# Mutating a minibinder against a thioredoxin domain

The target was a thioredoxin domain-containing protein from Sphingomonadales, or possibly one domain of it. The site centred on its Trp-Cys-Val-Pro-Cys motif, a largely hydrophobic stretch flanked by loops and helices bearing charged side chains.

Target sequence: MPAATEDRPGLTTAEMKAGKPRLLNVFASWCVPCAVEAPQLEALRQQGVEIDGVAIRDRSEDLNRFLATYGNPFARIGKDDLSEVQLGIGSSGVPETFVIDGKGVIRHQHIGEIRPEDVPMILEKLKEAQS

Starting minibinder, 72 residues: SRMKELANKMKELVRKMVEKEPEVFEFDLENIDRDDYFGVEEEEEEDEEDYQFWLKQYEIHLEFFERLFPNQ

Predicted structure:
């Protein structure tokens, strides 16, 4: 469903006002550290965290292969072929993960791959974002 | 071109990671050898913003590689 997740405007306004915090993960199929963080994203998903992905400068075929290989933890995936969304939220590299509160406000930015020891801190930031 | 040189450096770095940990890095080496991998062929003109973007990604991958495989 990569094409259905290219709706950049819906991600920033209507969908982000769903009332509970979520993660926004900026990634790409060509991003090797993104492959390494996949188990941590799945662990977060298993704990009930909603995760949206933004695939930057990526081809659909490569993206589909990546997700088939490493798993797809994302509820929605947008494509950002020119890095316009990435730059607009202050991300210049991949992977980066943003904690978004129920009103769509960025509360925390994690730069680099999520390591197993980072998972508890990300969960705490999500809990803090619920208020 | 500097973009093609950068793309080649990135491809070689990915190749090294696959060779060192093939069970962890399941990147298709034939696929990464495409001329348009890393976006180079999709850009009709080379500009500074594209170069700086990919340079940043290469530096991220290099730092990642050095964290995982310190020369020991």
């Amino acid at each position: 469903m990569p094409a259905a997740t290219e709706d950049r405007p819906g991600l920033t306004t209507a969908e982000m006002k769903a009332g509970k915090p979520r993660l926004l993960n900026v990634f790409a199929s060509w991003c090797v550290p993104c492959a390494v963080e996949a188990p941590q994203l799945e662990a977060l998903r298993q704990q009930g965290v909603e995760i949206d992905g933004v695939a930057i400068r990526d081809r659909s075929e490569d993206l589909n292969r990546f997700l088939a290989t490493y798993g797809n933890p994302f509820a929605r995936i947008g494509k950002d072929d020119l890095s316009e969304v990435q730059l607009g939220i202050g991300s210049s590299g991949v992977p980066e993960t943003f904690v978004i509160d129920g009103k769509g406000v960025i509360r925390h930015q994690h730069i680099g791959e999520i390591r197993p020891e980072d998972v508890p801190m990300i969960l705490e930031k999500l809990k803090e974002a619920q208020s | 071109s500097r973009m093609k040189e950068l793309a080649n450096k990135m491809k070689e770095l990915v190749r090294k990671m696959v060779e060192k940990e093939p069970e962890v890095f399941e990147f298709d080496l034939e696929n990464i050898d495409r001329d348009d991998y890393f976006g180079v062929e999709e850009e009709e003109e080379e500009d500074e913003e594209d170069y700086q973007f990919w340079l940043k990604q290469y530096e991220i991958h290099l730092e990642f590689f050095e964290r995982l495989f310190p020369n020991q």

All structures and binding effects described here were computed, and none was measured.

In the starting model, binder helix 4 lay across the motif, with Phe53, Trp54, Gln57 and His61 around target Trp30, and Phe64 against target Val32, Pro33 and Val36. Helix 2 reached target Val32 and Tyr70, while helix 3 met Trp30, Arg59 and Asp62. Each mutant was made from the best binder so far, the incumbent, and its mutations were carried forward only if it improved on that design.

## 1. p.Phe53His

The p.Phe53His mutant was predicted to bind about as strongly as the incumbent. Binder Phe53, in helix 4, had rested against target Trp30, Ile56 and Arg57, whereas histidine reached only Arg57. Binder His61 also lost its hydrogen bond to the backbone of target Trp30. A smaller, more polar ring was apparently tolerable here.

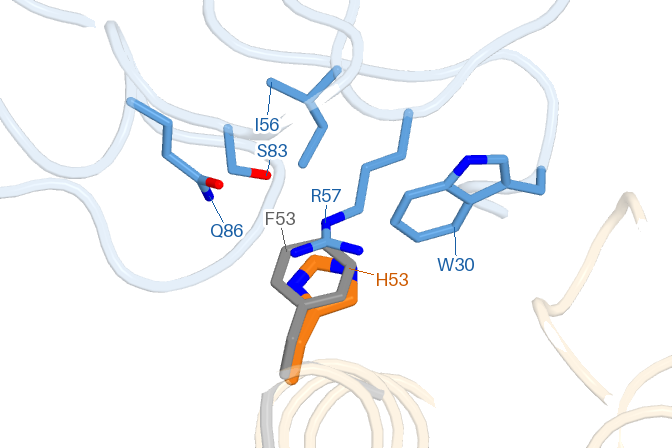
The p.Phe53His site, with the old side chain in gray, the new one in orange, and target residues including Trp30, Ile56 and Arg57 in blue. In every panel, a dashed line is a polar contact in that particular model; the text counts only contacts that most of the models share.

## 2. p.Phe64Leu

With p.Phe64Leu, the binder was expected to hold the target much as the incumbent did. Leucine in helix 4 retained the packing against target Val32, Pro33 and Val36 but no longer reached Glu113, and a few contacts elsewhere along the helix changed. This aliphatic patch did not seem to require an aromatic partner.

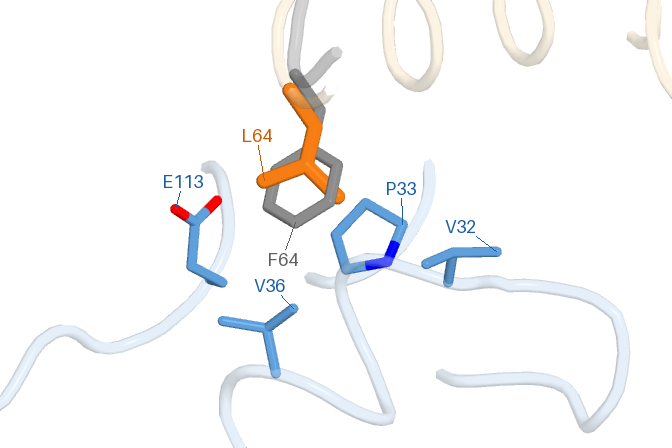
The p.Phe64Leu site with target Val32, Pro33, Val36 and Glu113.

## 3. p.Lys56Gln and p.Arg67Leu

Judged against the incumbent, the mutant carrying p.Lys56Gln and p.Arg67Leu had a looser predicted hold. In helix 4, Gln56 settled against target Ser92, which lysine had only grazed, while Leu67 gave up the salt bridge to target Glu113. Losing that charge pair was the likelier cause, although neither mutation was tested alone.

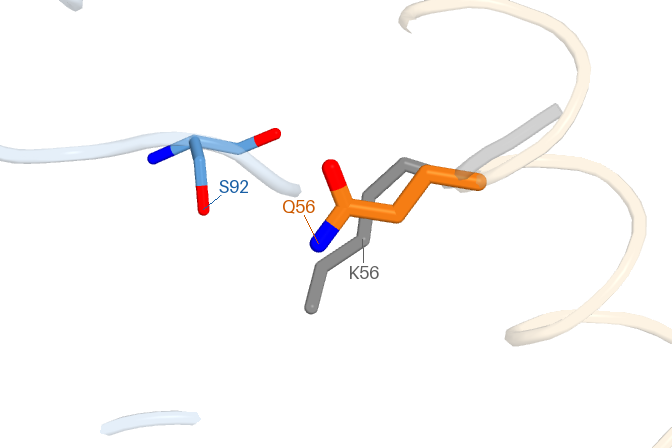
The p.Lys56Gln site beside target Ser92.

## 4. p.Phe25Met and p.Phe53Glu

Next to the incumbent, the p.Phe25Met and p.Phe53Glu mutant was predicted to bind far worse. Binder Phe25, in helix 2, had covered target Val32 and Val36, and binder Phe53 had lain against target Trp30, Ile56 and Arg57. The mutant could not be placed reliably, so its contacts were unknown. Removing both rings while bringing a charge to hydrophobic surface may have been too much.

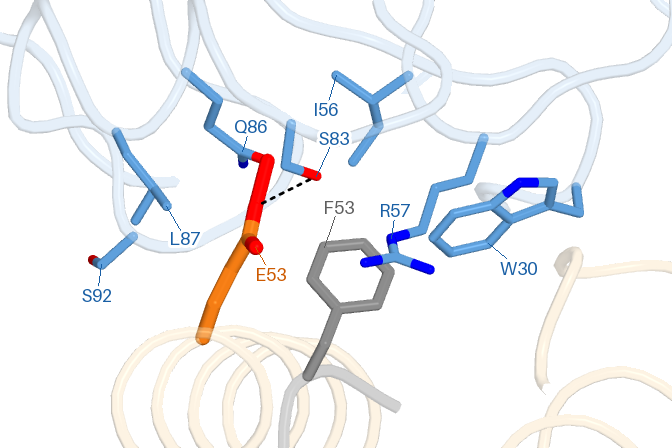
The p.Phe53Glu site with target residues including Trp30, Ile56 and Arg57.

## 5. p.Trp54Tyr

The p.Trp54Tyr mutant was computed to bind more weakly than the incumbent. The helix 4 tryptophan had spanned target Trp30 and Arg57, but tyrosine kept only Arg57. Hydrogen bonds from binder Val24 and Asn31 to target Tyr70 and Asp62 also disappeared. The broader indole probably suited the job of covering the target's own tryptophan.

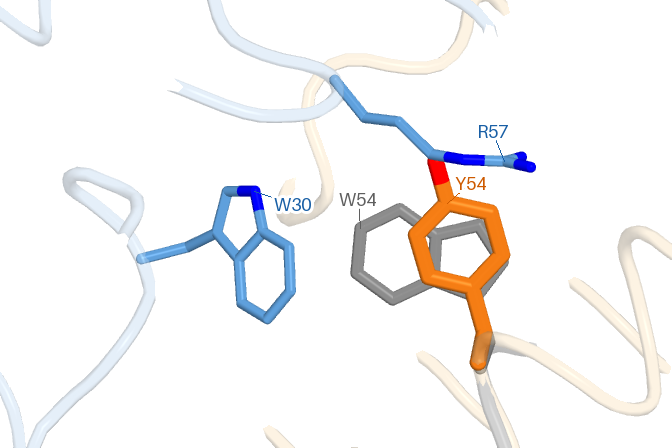
The p.Trp54Tyr site with target Trp30 and Arg57.

## 6. p.Phe25Trp

With p.Phe25Trp, the binder was predicted to bind more loosely. Tryptophan met target Val32 and Val36 just as phenylalanine had, but neighbouring binder Val24 lost its backbone hydrogen bond to target Tyr70, and binder Arg34 came close to target Arg65. The bulkier ring may have nudged helix 2 out of its seat.

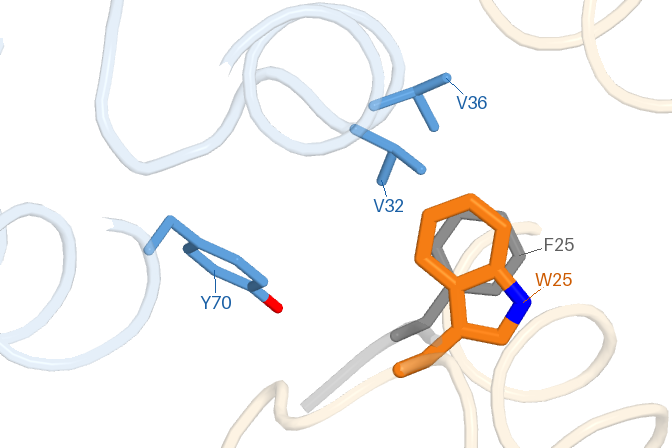
The p.Phe25Trp site with target Val32, Val36 and Tyr70.

## 7. p.Phe64Tyr

Against the incumbent, the p.Phe64Tyr mutant's modelled hold was far looser. The ring still touched target Val32, Pro33, Val36 and Glu113. Elsewhere, binder Phe27 gained contact with target Trp30, and binder Asn31 lost its hydrogen bond to target Asp62. These contacts did not explain so large a drop, though burying a hydroxyl on a nonpolar patch could have been costly.

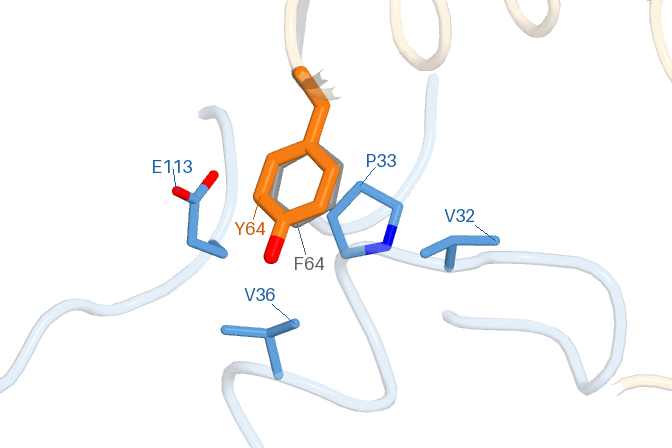
The p.Phe64Tyr site with target Val32, Pro33, Val36 and Glu113.

## 8. p.Val24Leu and p.Asp28His

Next to the incumbent, the p.Val24Leu and p.Asp28His mutant was predicted to bind better, and it became the new incumbent. In helix 2, Leu24 preserved the backbone hydrogen bond to target Tyr70. Binder Asp28 had made no lasting contact, whereas histidine hydrogen-bonded to the backbone of target Ser29 and leaned on Val32.

Binder Phe27 also shifted from target Val32 and Ala35 to Ser29, Arg65 and Phe66. Exchanging an idle carboxylate for a ring able to pack and hydrogen-bond plausibly helped, but the two mutations' contributions could not be separated.

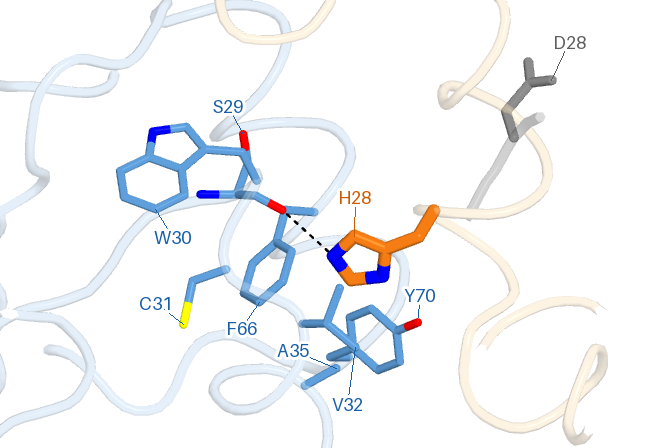
The p.Asp28His site, with the old binder laid onto the new pose, near target Ser29, Val32, Phe66 and Tyr70.

## 9. p.Phe25Tyr and p.Lys56Arg

The p.Phe25Tyr and p.Lys56Arg mutant was predicted to bind far more weakly than the incumbent. Binder Tyr25 stayed on target Val32 and Val36, and binder Arg56, like lysine, merely brushed target Ser92. However, binder Glu26 and Phe27 lost backbone hydrogen bonds to target Tyr70. The added hydroxyl may have disturbed helix 2, although the arginine could also have contributed.

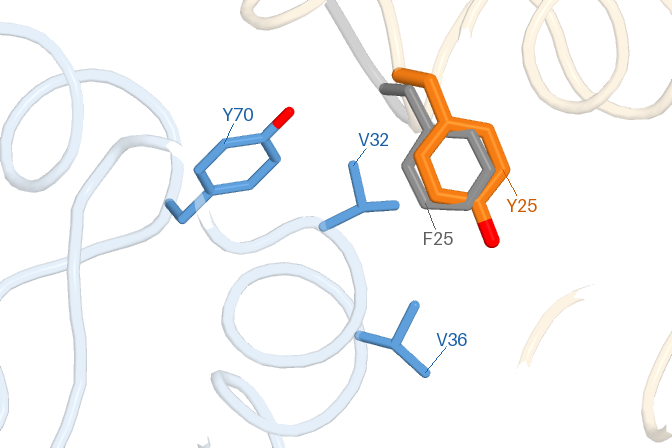
The p.Phe25Tyr site with target Val32, Val36 and Tyr70.

## 10. p.Arg34Trp

With p.Arg34Trp, the binder was computed to bind more tightly, and it took over as incumbent. The helix 3 arginine had formed a salt bridge with target Asp62, but at the price of sitting near target Arg59 and Arg65. Tryptophan instead packed against target Trp30, and binder Ile32 gained contacts with target Trp30 and Asp62. Less repulsion and more hydrophobic burial probably outweighed the lost bridge.

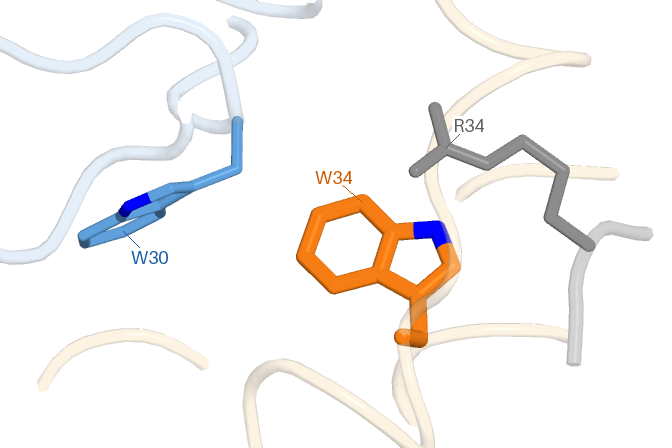
The p.Arg34Trp site beside target Trp30, with the old binder laid onto the new pose.

## 11. p.Leu29Ser and p.Lys56Gln

Judged against the incumbent, p.Leu29Ser with p.Lys56Gln gave a predicted hold neither clearly firmer nor looser. Serine in helix 2 abandoned leucine's contact with target Val32, while binder Gln56 gained packing and a hydrogen bond with target Ser92. Either both effects were small or they cancelled. The tolerance of glutamine here also pointed towards p.Arg67Leu as the problem in mutant 3.

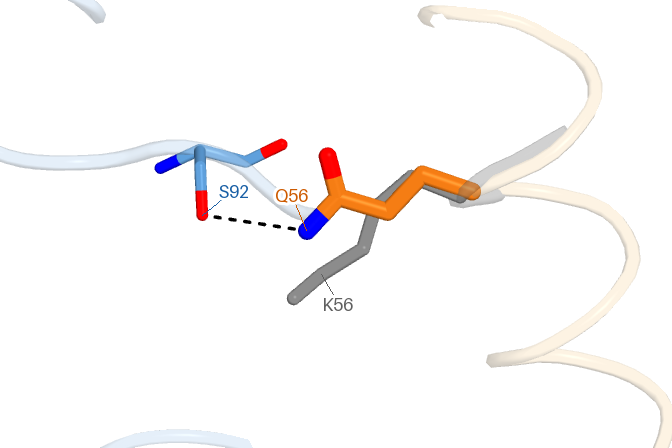
The p.Lys56Gln site with target Ser92.

## 12. p.Ile32Glu and p.Phe53Leu

Beside the incumbent, the p.Ile32Glu and p.Phe53Leu mutant was expected to bind far worse. Binder Ile32, in the loop before helix 3, had touched target Trp30 and Asp62. Glutamate kept the Trp30 contact and hydrogen-bonded to target Ser29, but brought a negative charge close to Asp62. Binder Leu53 retained only target Arg57, and binder Tyr37 lost contacts with target Asp58 and Arg59. Repulsion between the acids was a plausible contributor.

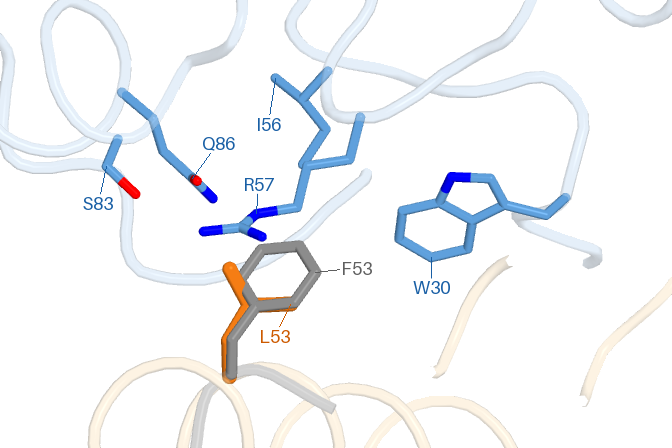
The p.Phe53Leu site with target residues including Trp30, Ile56 and Arg57.

## 13. p.Phe27Pro and p.His28Gln

The p.Phe27Pro and p.His28Gln mutant was predicted to bind more weakly than the incumbent. Proline lost phenylalanine's packing against target Arg65 and Thr69. Binder His28 had hydrogen-bonded to target Ser29 and Arg65 and nestled among Arg65, Phe66 and Tyr70; glutamine managed only Arg65 packing and a hydrogen bond to target Thr69. Both losses could have mattered, and proline may also have strained helix 2.

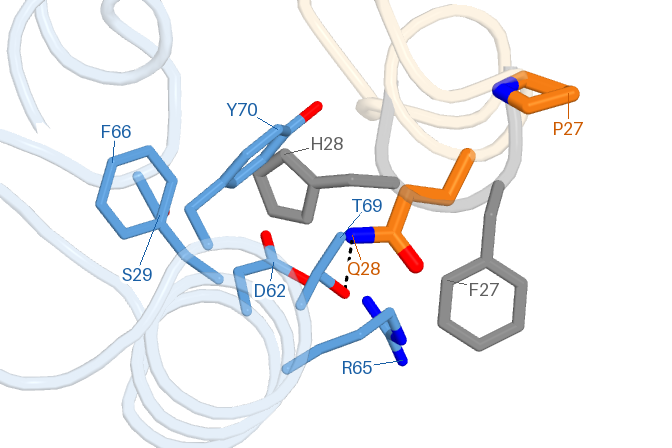
The p.Phe27Pro and p.His28Gln sites with target Ser29, Asp62, Arg65, Phe66, Thr69 and Tyr70.

## 14. p.Ile32Arg

With p.Ile32Arg, the binder was modelled as binding more loosely. Arginine found no stable partner where isoleucine had met target Trp30 and Asp62, and binder Tyr37 traded its hydrogen bond to the backbone of target Arg59 for one to Ser29. Even with an acid nearby, this loop position seemed to prefer hydrophobic packing to a positive charge.

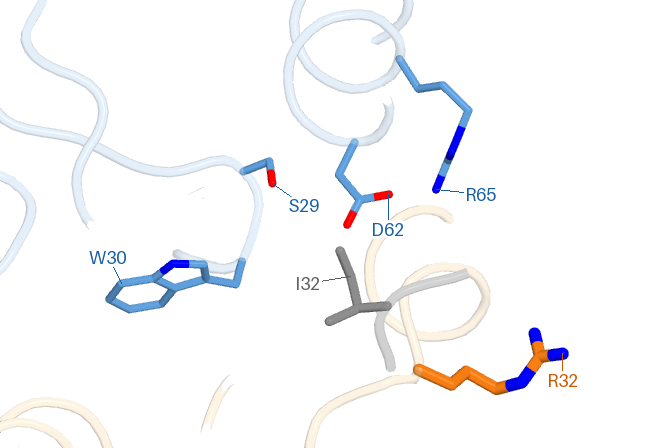
The p.Ile32Arg site with target Ser29, Trp30, Asp62 and Arg65.

## 15. p.Leu29Lys and p.Ile60Leu

Against the incumbent, p.Leu29Lys with p.Ile60Leu left the computed hold about the same. Binder Lys29 lost the contact with target Val32, while Leu60 in helix 4 lay over target Gly93 as isoleucine had. Either aliphatic shape apparently served to cover the glycine, and binder position 29 again looked dispensable.

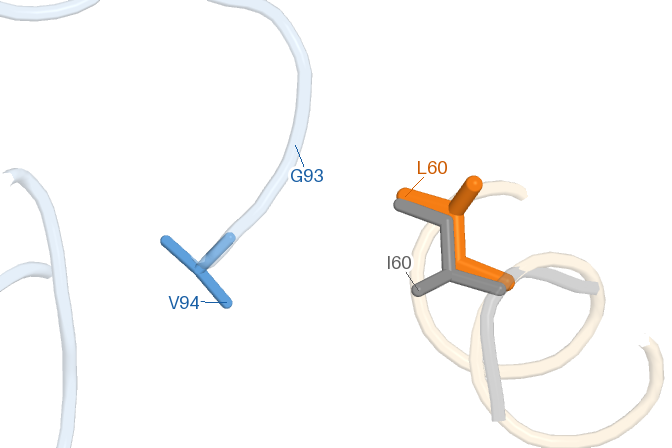
The p.Ile60Leu site with target Gly93 and Val94.

## 16. p.His28Ile and p.His61Ile

Next to the incumbent, the p.His28Ile and p.His61Ile mutant was predicted to bind worse. Binder Ile28 touched target Trp30 and Val32 in place of histidine's network with Ser29, Arg65, Phe66 and Tyr70. Binder His61 had contacted target Trp30, Val32 and Pro33 and hydrogen-bonded to the Val32 backbone; isoleucine kept only the Val32 packing. Hydrophobic bulk seemed a poor substitute for hydrogen-bonding rings, though either site could have been responsible.

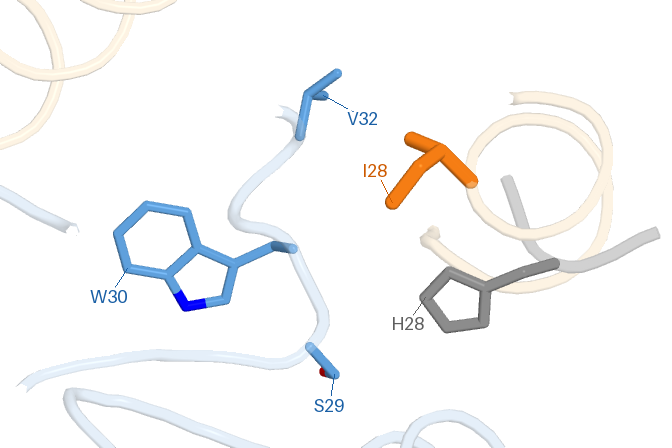
The p.His28Ile site, with the old binder laid onto the new pose, near target Ser29, Trp30 and Val32.

## 17. p.Phe53Leu

On its own, p.Phe53Leu gave a binder expected to bind about as strongly as the incumbent. Leucine kept target Arg57 and let go of Trp30 and Ile56, just as histidine had, so the full ring appeared unnecessary. This implicated p.Ile32Glu, alone or in combination with the leucine, in the large loss of mutant 12.

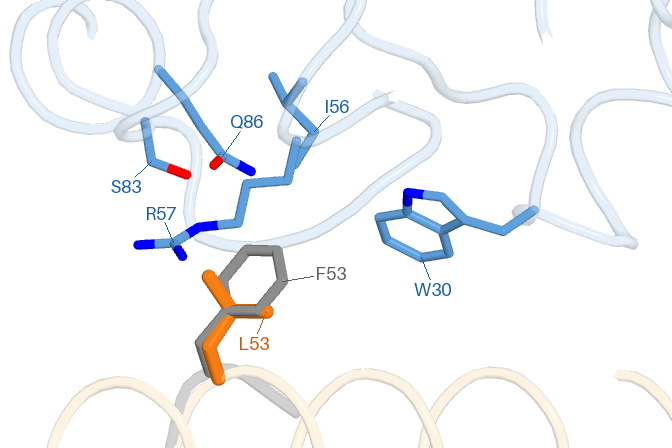
The p.Phe53Leu site with target Trp30, Ile56, Arg57, Ser83 and Gln86.

## 18. p.Leu29Glu and p.Gln57Leu

With p.Leu29Glu and p.Gln57Leu, predicted binding was much like the incumbent's. Binder Glu29 left target Val32. In helix 4, Leu57 stayed against target Trp30 but could not make glutamine's hydrogen bonds to the backbone of target Ser92 and Val94. Binder Lys56 picked up packing and a hydrogen bond with Ser92, which may have compensated.

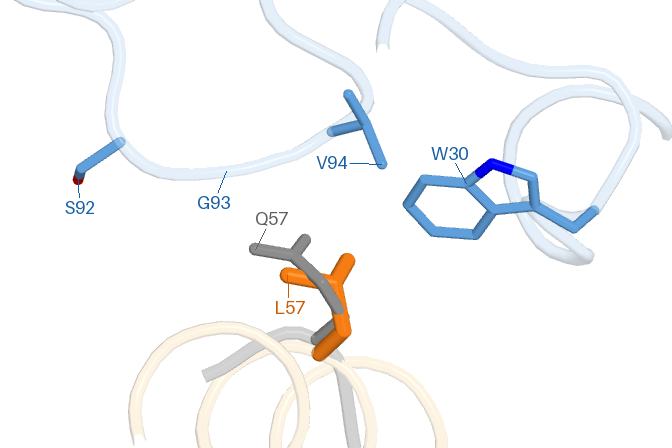
The p.Gln57Leu site with target Trp30, Ser92, Gly93 and Val94.

## 19. p.Phe64Ala

Judged against the incumbent, the p.Phe64Ala mutant's modelled hold was essentially unchanged. Alanine touched only target Pro33, giving up Val32, Val36 and Glu113, while binder Leu68 came into contact with Val36 and perhaps filled in. Taken with the leucine and tyrosine mutants of the starting design, this suggested that position 64 tolerated shrinking much better than an added hydroxyl.

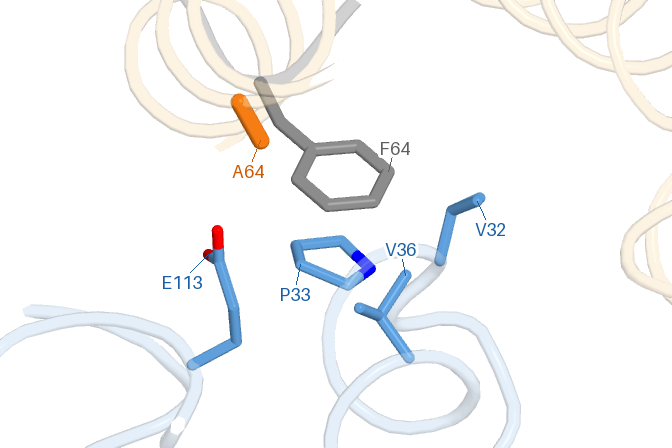
The p.Phe64Ala site with target Val32, Pro33, Val36 and Glu113.

## The final design and what the target wanted

The best design was mutant 10, carrying p.Val24Leu, p.Asp28His and p.Arg34Trp. It was predicted to bind far better than the starting binder, and its interface was modelled with confidence.

Final sequence: SRMKELANKMKELVRKMVEKEPELFEFHLENIDWDDYFGVEEEEEEDEEDYQFWLKQYEIHLEFFERLFPNQ

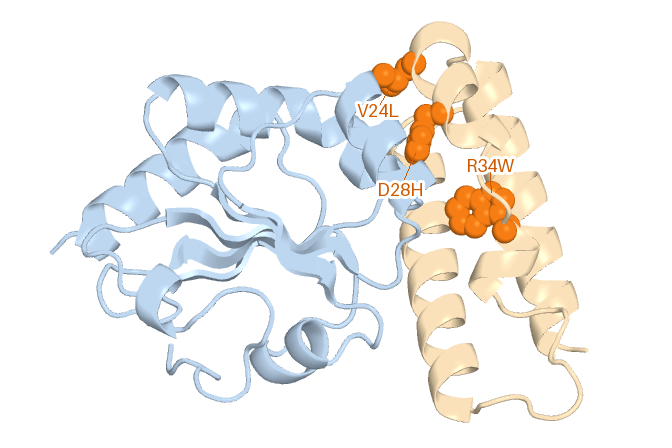
The whole final complex, with the target in pale blue, the binder in pale orange, and side chains that differ from the start as orange spheres.

The predictions favored a hydrophobic collar around target Trp30, with tryptophans at binder positions 34 and 54 and isoleucine at 32. They also favored phenylalanine at binder position 25, against target Val32 and Val36. Histidines at binder positions 28 and 61 combined packing with hydrogen bonds to the target backbone, and binder Arg67 paired with target Glu113. These looked worth keeping, as did binder Leu24 and Phe27, although the evidence for all of them came from double mutants. Binder Asp36, Tyr37 and Asp50 engaged the target's charged stretch from Arg57 to Asp62 but were never mutated.

Other binder positions were more forgiving: 29 accepted polar or charged residues, 53 histidine or leucine, 57 and 60 leucine, and 64 leucine or alanine. The predictions argued against enlarging the ring at 25, placing tyrosine at 54 or 64, putting either charge at 32, and leaving an arginine at 34 near target Arg59 and Arg65.